Editing a nanobody against an Lcl C-terminal domain-containing protein

The starting design was a 126-residue nanobody modelled against an Lcl C-terminal domain-containing protein from Nitrospinota, where it sat on a patch made mostly of loops. All structures and outcomes described here are computed predictions that have not been checked by experiment.

Target sequence, possibly a single domain of the protein: MEHQKSGETGEILENKPKKRFVDNGDGTVTDYENNLMWKQTDAFQDTSKWTNWFTSQDYIRQLNLKKFAGYNTWRMPTIEEAESLFDENMSIRDMDRFEIYISPCFSPAGGFTTWTIEEREHGTAVVFYYRYGHANLANKELDVTKDTVRAVRSIS

Starting nanobody: DVQLVESGGGLVQAGGSLRVSCAASGRTSSIFLMGWFRQAPGKEREFVAAILWSDGKTYYADSVKGRFTISRDSAKNTVYLQMNSLKPEDTAVYYCAAWVPLEIIGGYPIGLKTYWGQGTQVTVSS

Structure prediction before any mutation:
């Protein structure tokens, strides 16, 4: 990117992101296409523990209590928000060294899933799988699979 | 596929005890967990208890902790639910569940499919 241009337009244009995902340098990643901000690491990376749906909500409550990155608006993603991170053209490696198809702006060596806020019948909720690009149902009370949560917030 | 057959339901007085069992057949070597849900009339099916098949780790809903005990007999592919100190609120159809991994990678289950039994009625009279 070029220069100090005339002060009115060049600096404004220079401040506009050129990429969908931007590493903010504070442990967050901005998705300018969907106006979302994601935590750069998942709950497993932060706690060394896989989560169930309820302990995922506990993790997010703790982020908000400590105002991670200055915000108290962290939440579980919706299924649509979780799916929006999936892109076959980008990848990093999860903790088992398998590819997960999300932006390199996110930290590697995490889990390959996220819990979402969507509950379903028989005590289940929706989990999205970044290794495979689809969702599945998991029992909200069980922590026996390698499930985690990626915290998100809306920008505005 | 996995087939599940519950037995042992019945009528019992409040404060009493009852044991239900569930035998699994079919592709039982794929089972990762077995457990129990229950459904009272007009309510959604709710989790009761589960036991991990490999090491016997147990999970309980808060409403049954201290009163119900889940156990297994791996040789018979059978899970048991011992229900003590029964209350009228425990009245429900109790469904056996078996969880089978969709995939195992590096020795870890990836996703779980749930198989259900047809249920056994437990009725606790006041």
């Amino acid at each position: 990117m070029e220069h100090q241009k005339s002060g009115e337009t060049g600096e404004i244009l220079e401040n506009k992101p050129k990429k969908r995902f931007v590493d903010n340098g504070d442990g967050t990643v901005t998705d300018y296409e969907n106006n979302l901000m994601w935590k750069q690491t998942d709950a497993f990376q932060d706690t060394s523990k896989w989560t169930n749906w309820f302990t995922s909500q506990d993790y997010i409550r703790q982020l908000n209590l400590k105002k991670f990155a200055g915000y108290n608006t962290w939440r579980m993603p919706t299924i649509e928000e979780a799916e929006s991170l999936f892109d076959e053209n980008m990848s990093i490696r999860d903790m088992d060294r398998f590819e997960i198809y999300i932006s390199p702006c996110f930290s590697p060596a995490g889990g390959f899933t996220t819990w979402t806020i969507e509950e379903r019948e028989h005590g289940t909720a929706v989990v999205f799988y970044y290794r495979y690009g689809h969702a599945n149902l998991a029992n909200k009370e069980l922590d026996v699979t390698k499930d985690t949560v990626r915290a998100v917030r809306s920008i505005s | 596929d996995v087939q599940l057959v519950e037995s042992g339901g019945g009528l019992v007085q409040a404060g009493g005890s009852l044991r239900v069992s569930c035998a699994a057949s079919g592709r039982t070597s794929s089972i990762f967990l077995m457990g129990w849900f229950r459904q009272a009339p007009g309510k959604e099916r709710e989790f009761v208890a589960a036991i991990l098949w490999s090491d016997g780790k147990t999970y309980y809903a808060d409403s049954v902790k201290g009163r119900f005990t889940i156990s297994r007999d791996s040789a018979k592919n059978t899970v048991y639910l011992q229900m003590n100190s029964l209350k009228p609120e425990d009245t429900a159809v109790y469904y056996c569940a078996a969880w089978v991994p969709l995939e195992i990678i590096g020795g870890y289950p990836i996703g779980l499919k749930t198989y259900w039994g047809q249920g056994t009625q437990v009725t606790v009279s006041s």

Residues are numbered sequentially along each chain, not by an antibody scheme. The binder's F32 and L33 in CDR1 rested on target V144. In CDR2, K57 formed a salt bridge with target D143, while Y59 hydrogen-bonded to that aspartate and lay against target L142 and V144. CDR3 reached target F98, F112, Y132, L142, T145 and K146. From the framework, F47 met target E141 and L142, and R45 and W116 met target H122. Each round edited the best design so far, called the parent sequence, and was judged against it.

Round 1 made the edit L112M in CDR3, where the leucine lay against target T145. The variant was predicted to bind far more weakly and could not be placed reliably on the target. Methionine is also hydrophobic, but it is unbranched and more flexible, so leucine's shape may have mattered here.

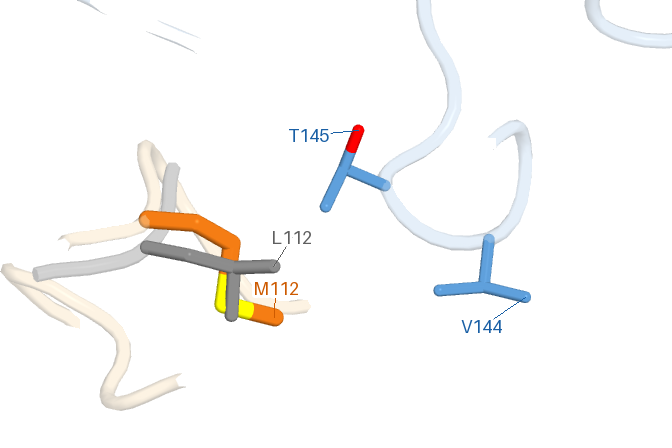
L112M near target V144 and T145, with the old side chain in gray, the new one in orange and the target's residues in blue. These views use one predicted model apiece and draw its polar contacts as dashes; the text counts only contacts that most of the models share.

Round 2 tried I110P, replacing a CDR3 isoleucine nestled against the target's aromatic F112 and Y132. It ranked far lower than the parent sequence, and no dependable binding position emerged. Proline probably covered those rings less well, and it may also have bent the loop's backbone out of shape.

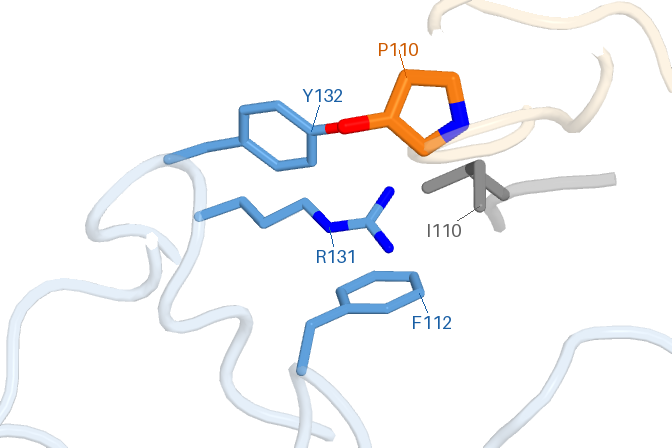
I110P with target F112, R131 and Y132.

In round 3, P109L changed the neighbouring CDR3 proline, which touched target T145. The result was expected to be a much weaker binder, with contacts too uncertain to read. Proline restricts backbone rotation, and at this position it may have held a turn that leucine could not maintain.

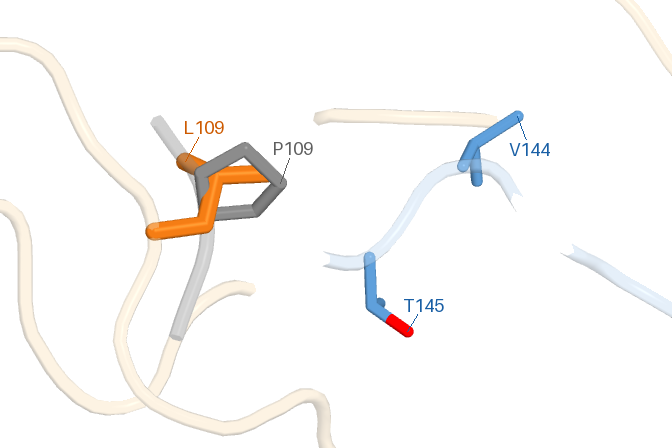
P109L beside target V144 and T145.

Round 4 introduced T114E at a CDR3 threonine that had no consistent contact with the target. This variant ranked far lower and had no trustworthy placement. The contacts do not explain the loss, although a new negative charge could have disturbed the loop. The starting design remained the parent sequence.

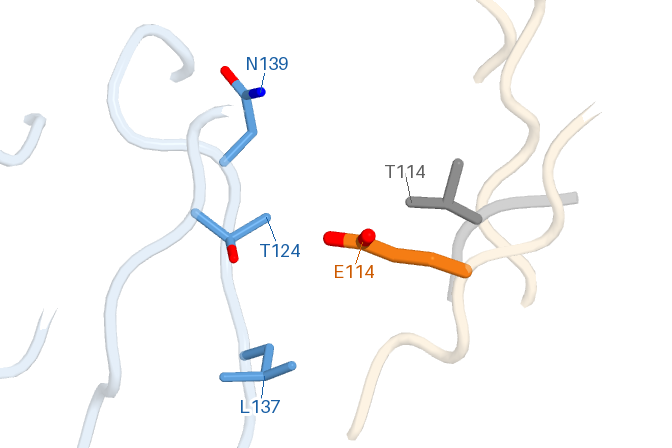
T114E with target T124, L137 and N139.

Round 5 combined K57R/I105F/G111K. In CDR2, K57 had paired with target D143. In CDR3, I105 had rested on target F98, and G111 had only grazed target Y129, N136 and T145. The combination was predicted to bind more tightly and became the parent sequence. F105 now lay against target D96 as well as F98, and K111 settled on target N136, while R57 kept only a faint contact with D143. A broader ring at 105 and a side chain at 111 plausibly filled more of the interface, but this round could not separate the edits.

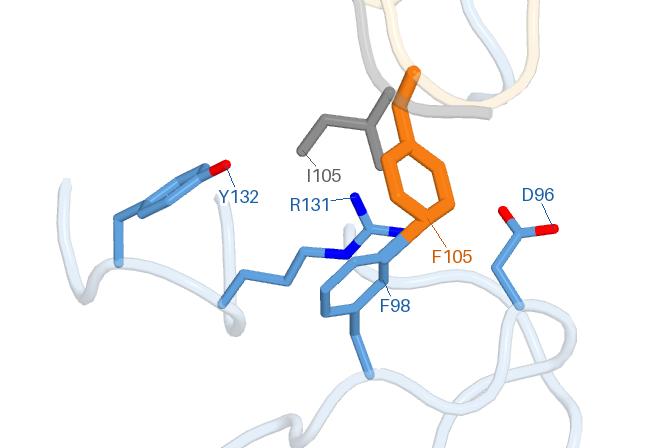
I105F among target D96, F98, R131 and Y132.

Round 6 applied K111T to the newly placed lysine, which lay on target N136. The variant ranked higher, and the edit was carried forward. T111 kept that contact and added target Y129. Elsewhere, binder L33 reached target L142, and binder W99 packed against and hydrogen-bonded to target N139. A short, branched, uncharged side chain seems to have suited these strand residues better than a long lysine, perhaps letting the nanobody sit closer.

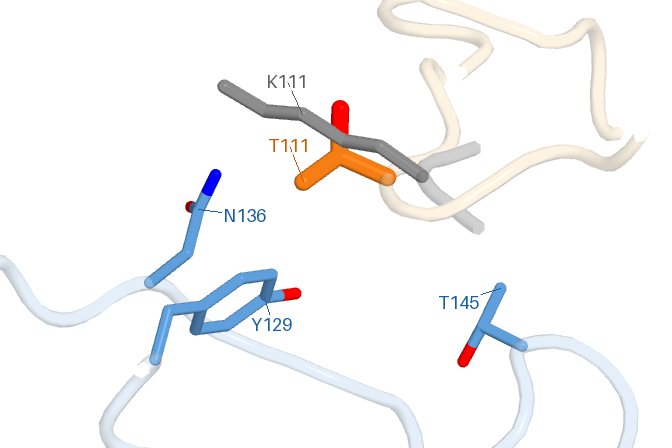
K111T with target Y129, N136 and T145.

Round 7 tested F32R/Y108W/L112P. Binder F32 covered target V144, and binder L112 covered target T145. By now Y108, in CDR3, hydrogen-bonded to target D96 and R131 and lay against target D96, F112 and K146. Predicted binding was far weaker, with no reliable arrangement of the complex. Each edit carried a possible cost: arginine put a charge by a hydrophobic valine, tryptophan lacked the tyrosine hydroxyl, and proline constrained the backbone. None could be blamed individually.

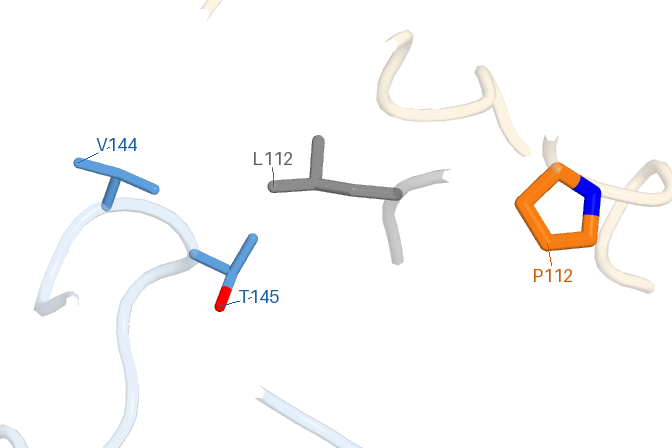
L112P near target V144 and T145, with the variant laid onto the earlier design's pose.

In round 8, G106P replaced a CDR3 glycine that just brushed target F98. The design ranked far lower, and its position on the target was unresolved. With so little direct contact to lose, the likelier cause lay in the backbone, since glycine can adopt angles that proline cannot.

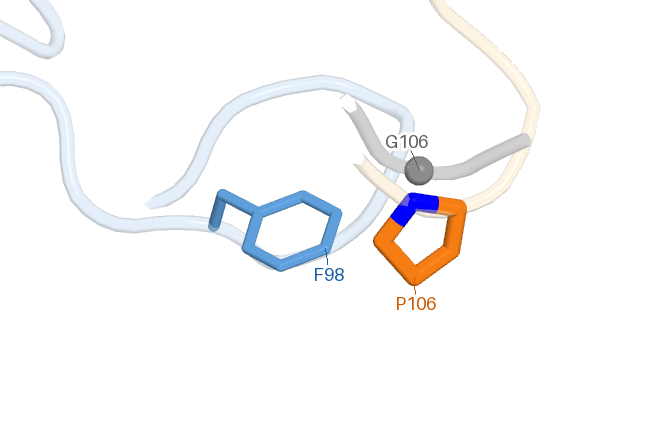
G106P beside target F98.

Round 9 brought together Y59F/F105W/T111L. Binder Y59 lay along target L142, D143 and V144 and hydrogen-bonded to D143. F105 touched target F98 and R131, and T111 touched target Y129 and N136. The variant was expected to be a weaker binder and was set aside. F59 kept its hydrophobic partners but lost target D143, W105 reached nothing new, and L111 lost target Y129. Binder R57 gained a salt bridge to D143, which apparently did not compensate. The missing hydroxyl and the poorer fit at 111 were both plausible causes.

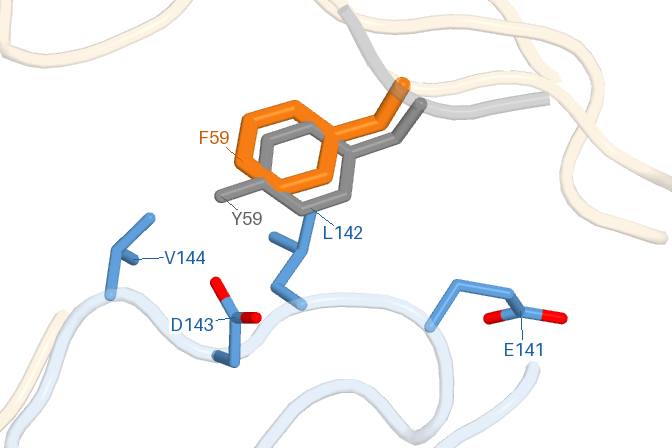
Y59F with target E141, L142, D143 and V144.

Round 10 made F105Q/Y108W/L112I, all in CDR3. The phenylalanine had leaned on target F98 and R131, the tyrosine had hydrogen-bonded to target D96 and R131, and the leucine had met target T145. This design was predicted to bind much more weakly and yielded no credible complex. Losing a ring at 105, losing a hydroxyl at 108 or moving the side-chain branch at 112 could each have contributed.

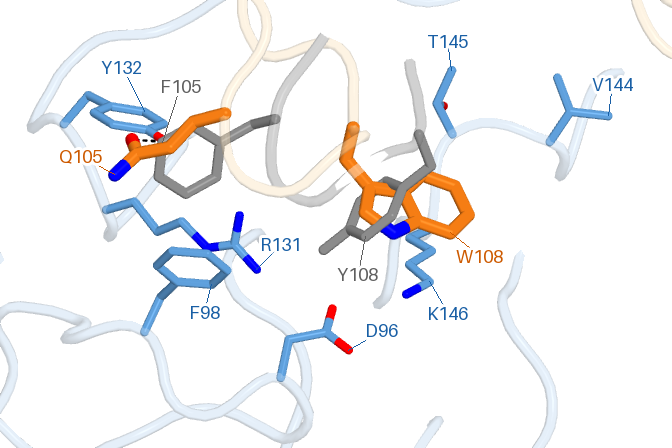
Y108W and F105Q among target residues including D96, F98, R131 and K146.

Round 11 tried L33M/G106L/Y108W. Binder L33 sat on target L142 and V144, G106 skimmed target F98, and Y108 engaged target D96, F112, R131 and K146. The variant ranked far below the parent sequence, with no dependable contacts to inspect. Y108W had now appeared in three strongly unfavourable combinations, which made it suspect, but each also altered position 106 or 112, where single edits had already been costly.

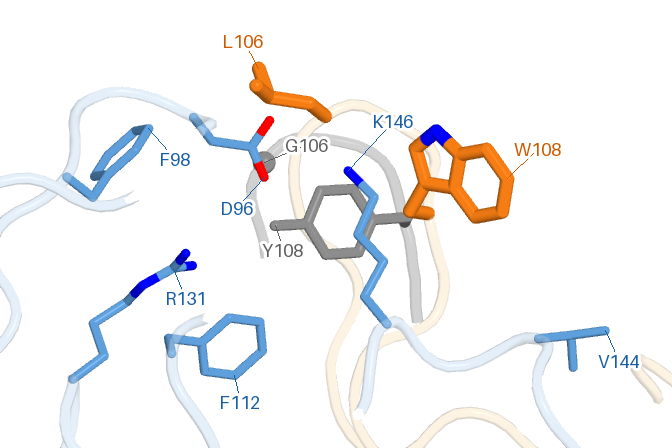
Y108W and G106L among target residues including D96, F98, F112 and R131.

Round 12 repeated L112M on the updated parent sequence, whose leucine still rested on target T145. Again the result was expected to be a far weaker binder, and again it could not be positioned with confidence. The same outcome in two backgrounds strengthened the inference that this site needed leucine's shape as well as its hydrophobicity.

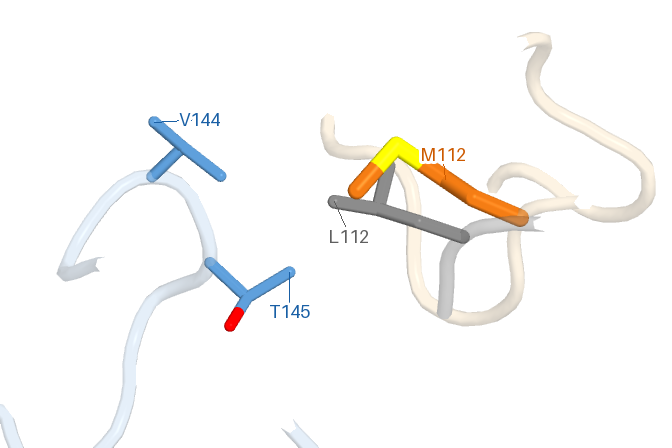
L112M next to target V144 and T145.

Round 13 returned to I110P. The isoleucine still touched target F112 and Y132, and its backbone now hydrogen-bonded to target Y129. The variant ranked far lower and lacked a reliable placement. Proline has no amide hydrogen to donate, which could have broken that bond. However, the edit had been very costly before the bond appeared, so lost packing or a distorted loop better explained both rounds.

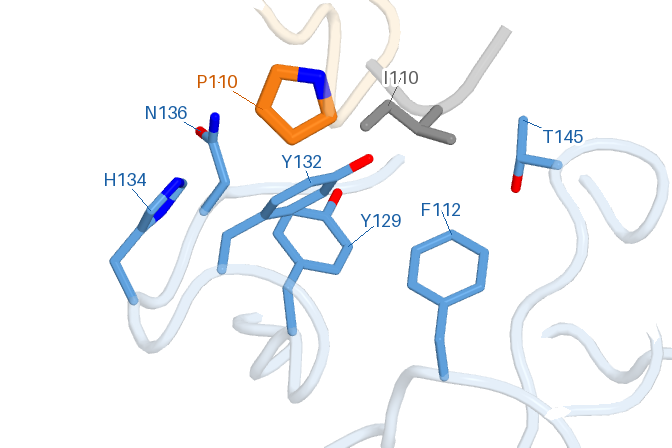
I110P among target residues including F112, Y129 and Y132.

Round 14 combined F32W/L33I/R57E in CDR1 and CDR2. F32 lay on target V144, L33 lay on target L142 and V144, and R57 lightly touched target D143 and V144. The design was predicted to bind far more weakly, and its bound arrangement was uncertain. Glutamate may have been repelled by target D143, or the reshaped CDR1 side chains may have fitted poorly around V144.

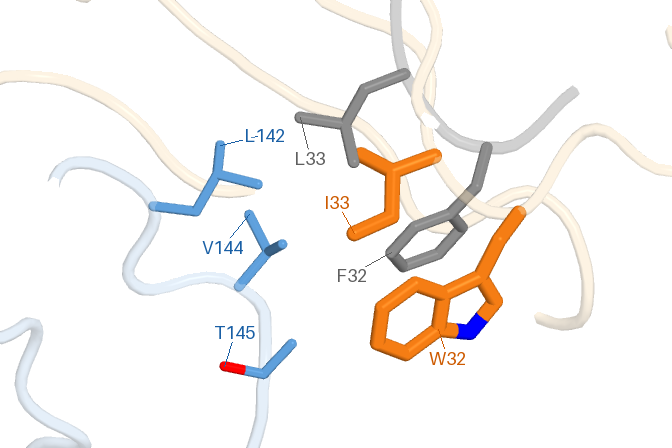
L33I and F32W with target L142, V144 and T145.

Round 15 made R57K, restoring the original CDR2 lysine where arginine only brushed target D143 and V144. The variant ranked lower, so arginine stayed. Lysine re-formed the salt bridge with D143, but binder W99 lost its hydrogen bond and packing with target N139. The edit may have shifted how the nanobody sat, a reminder that an attractive local contact need not improve the whole interface.

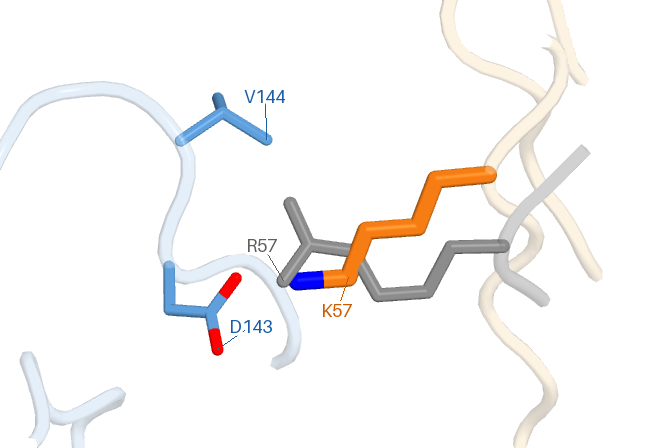
R57K beside target D143 and V144.

Round 16 introduced E103M in CDR3. This glutamate had hydrogen-bonded to target Y132 in the starting design, but in the parent sequence it merely grazed target N136. The variant was predicted to bind more tightly, and the edit was kept. M103 lay against target Y132, and framework W116 regained its contact with target H122. Methionine's flexible, nonpolar side chain probably suited the aromatic ring better than a charge left without a partner.

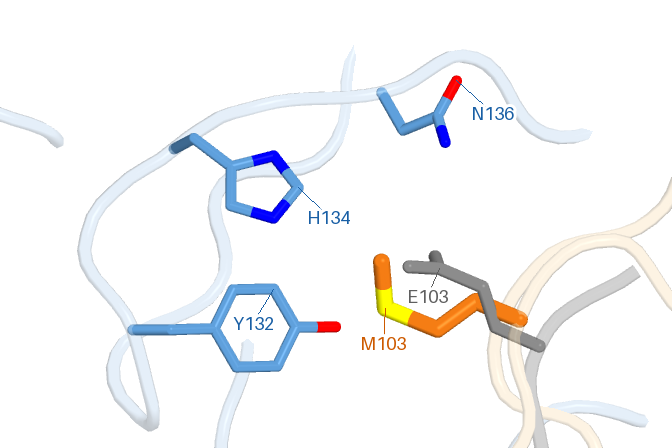
E103M with target Y132, H134 and N136.

The best design overall came from round 16. It carried K57R/E103M/I105F/G111T relative to the starting nanobody and was expected to be a far stronger binder, with a confidently modelled interface. In that complex, binder R57 did form a salt bridge with target D143, and binder W99 touched target L142 but not N139, so the N139 contacts were apparently not essential.

Final nanobody: DVQLVESGGGLVQAGGSLRVSCAASGRTSSIFLMGWFRQAPGKEREFVAAILWSDGRTYYADSVKGRFTISRDSAKNTVYLQMNSLKPEDTAVYYCAAWVPLMIFGGYPITLKTYWGQGTQVTVSS

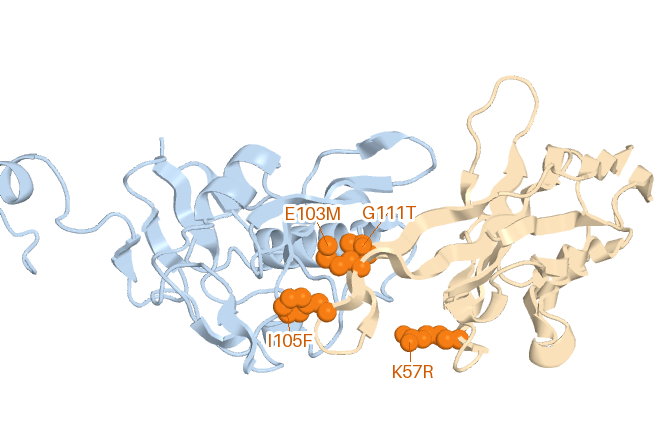
The whole final complex, with the target in pale blue, the binder in pale orange and the side chains that differ from the start as orange spheres.

Against this target, the predictions favoured hydrophobic cover for the loop bearing L142 and V144, supplied by binder F32, L33, F47, Y59 and W99. Target D143 was best served by a tyrosine hydroxyl at binder position 59 and arginine rather than lysine at 57, while framework R45 and W116 held target H122. In CDR3, they favoured methionine at 103 against target Y132, a compact threonine at 111 against target Y129 and N136, isoleucine at 110 against target F112 and Y129, and leucine at 112 against target T145. The best design also had phenylalanine at 105 against target F98, R131 and Y132, and tyrosine at 108 hydrogen-bonding to target D96 and R131, although neither position, nor 59, was edited alone.

In the binder, the predictions argued against proline at 106 or 110, leucine in place of P109, methionine at 112 and glutamate at 114. Tryptophan at 108, phenylalanine at 59, glutamate at 57 and changes at 32 or 33 also looked unfavourable, on the weaker evidence of combined edits. Overall, they favoured leaving CDR3's G106 and P109 in place while fitting uncharged side chains against the target's aromatic residues.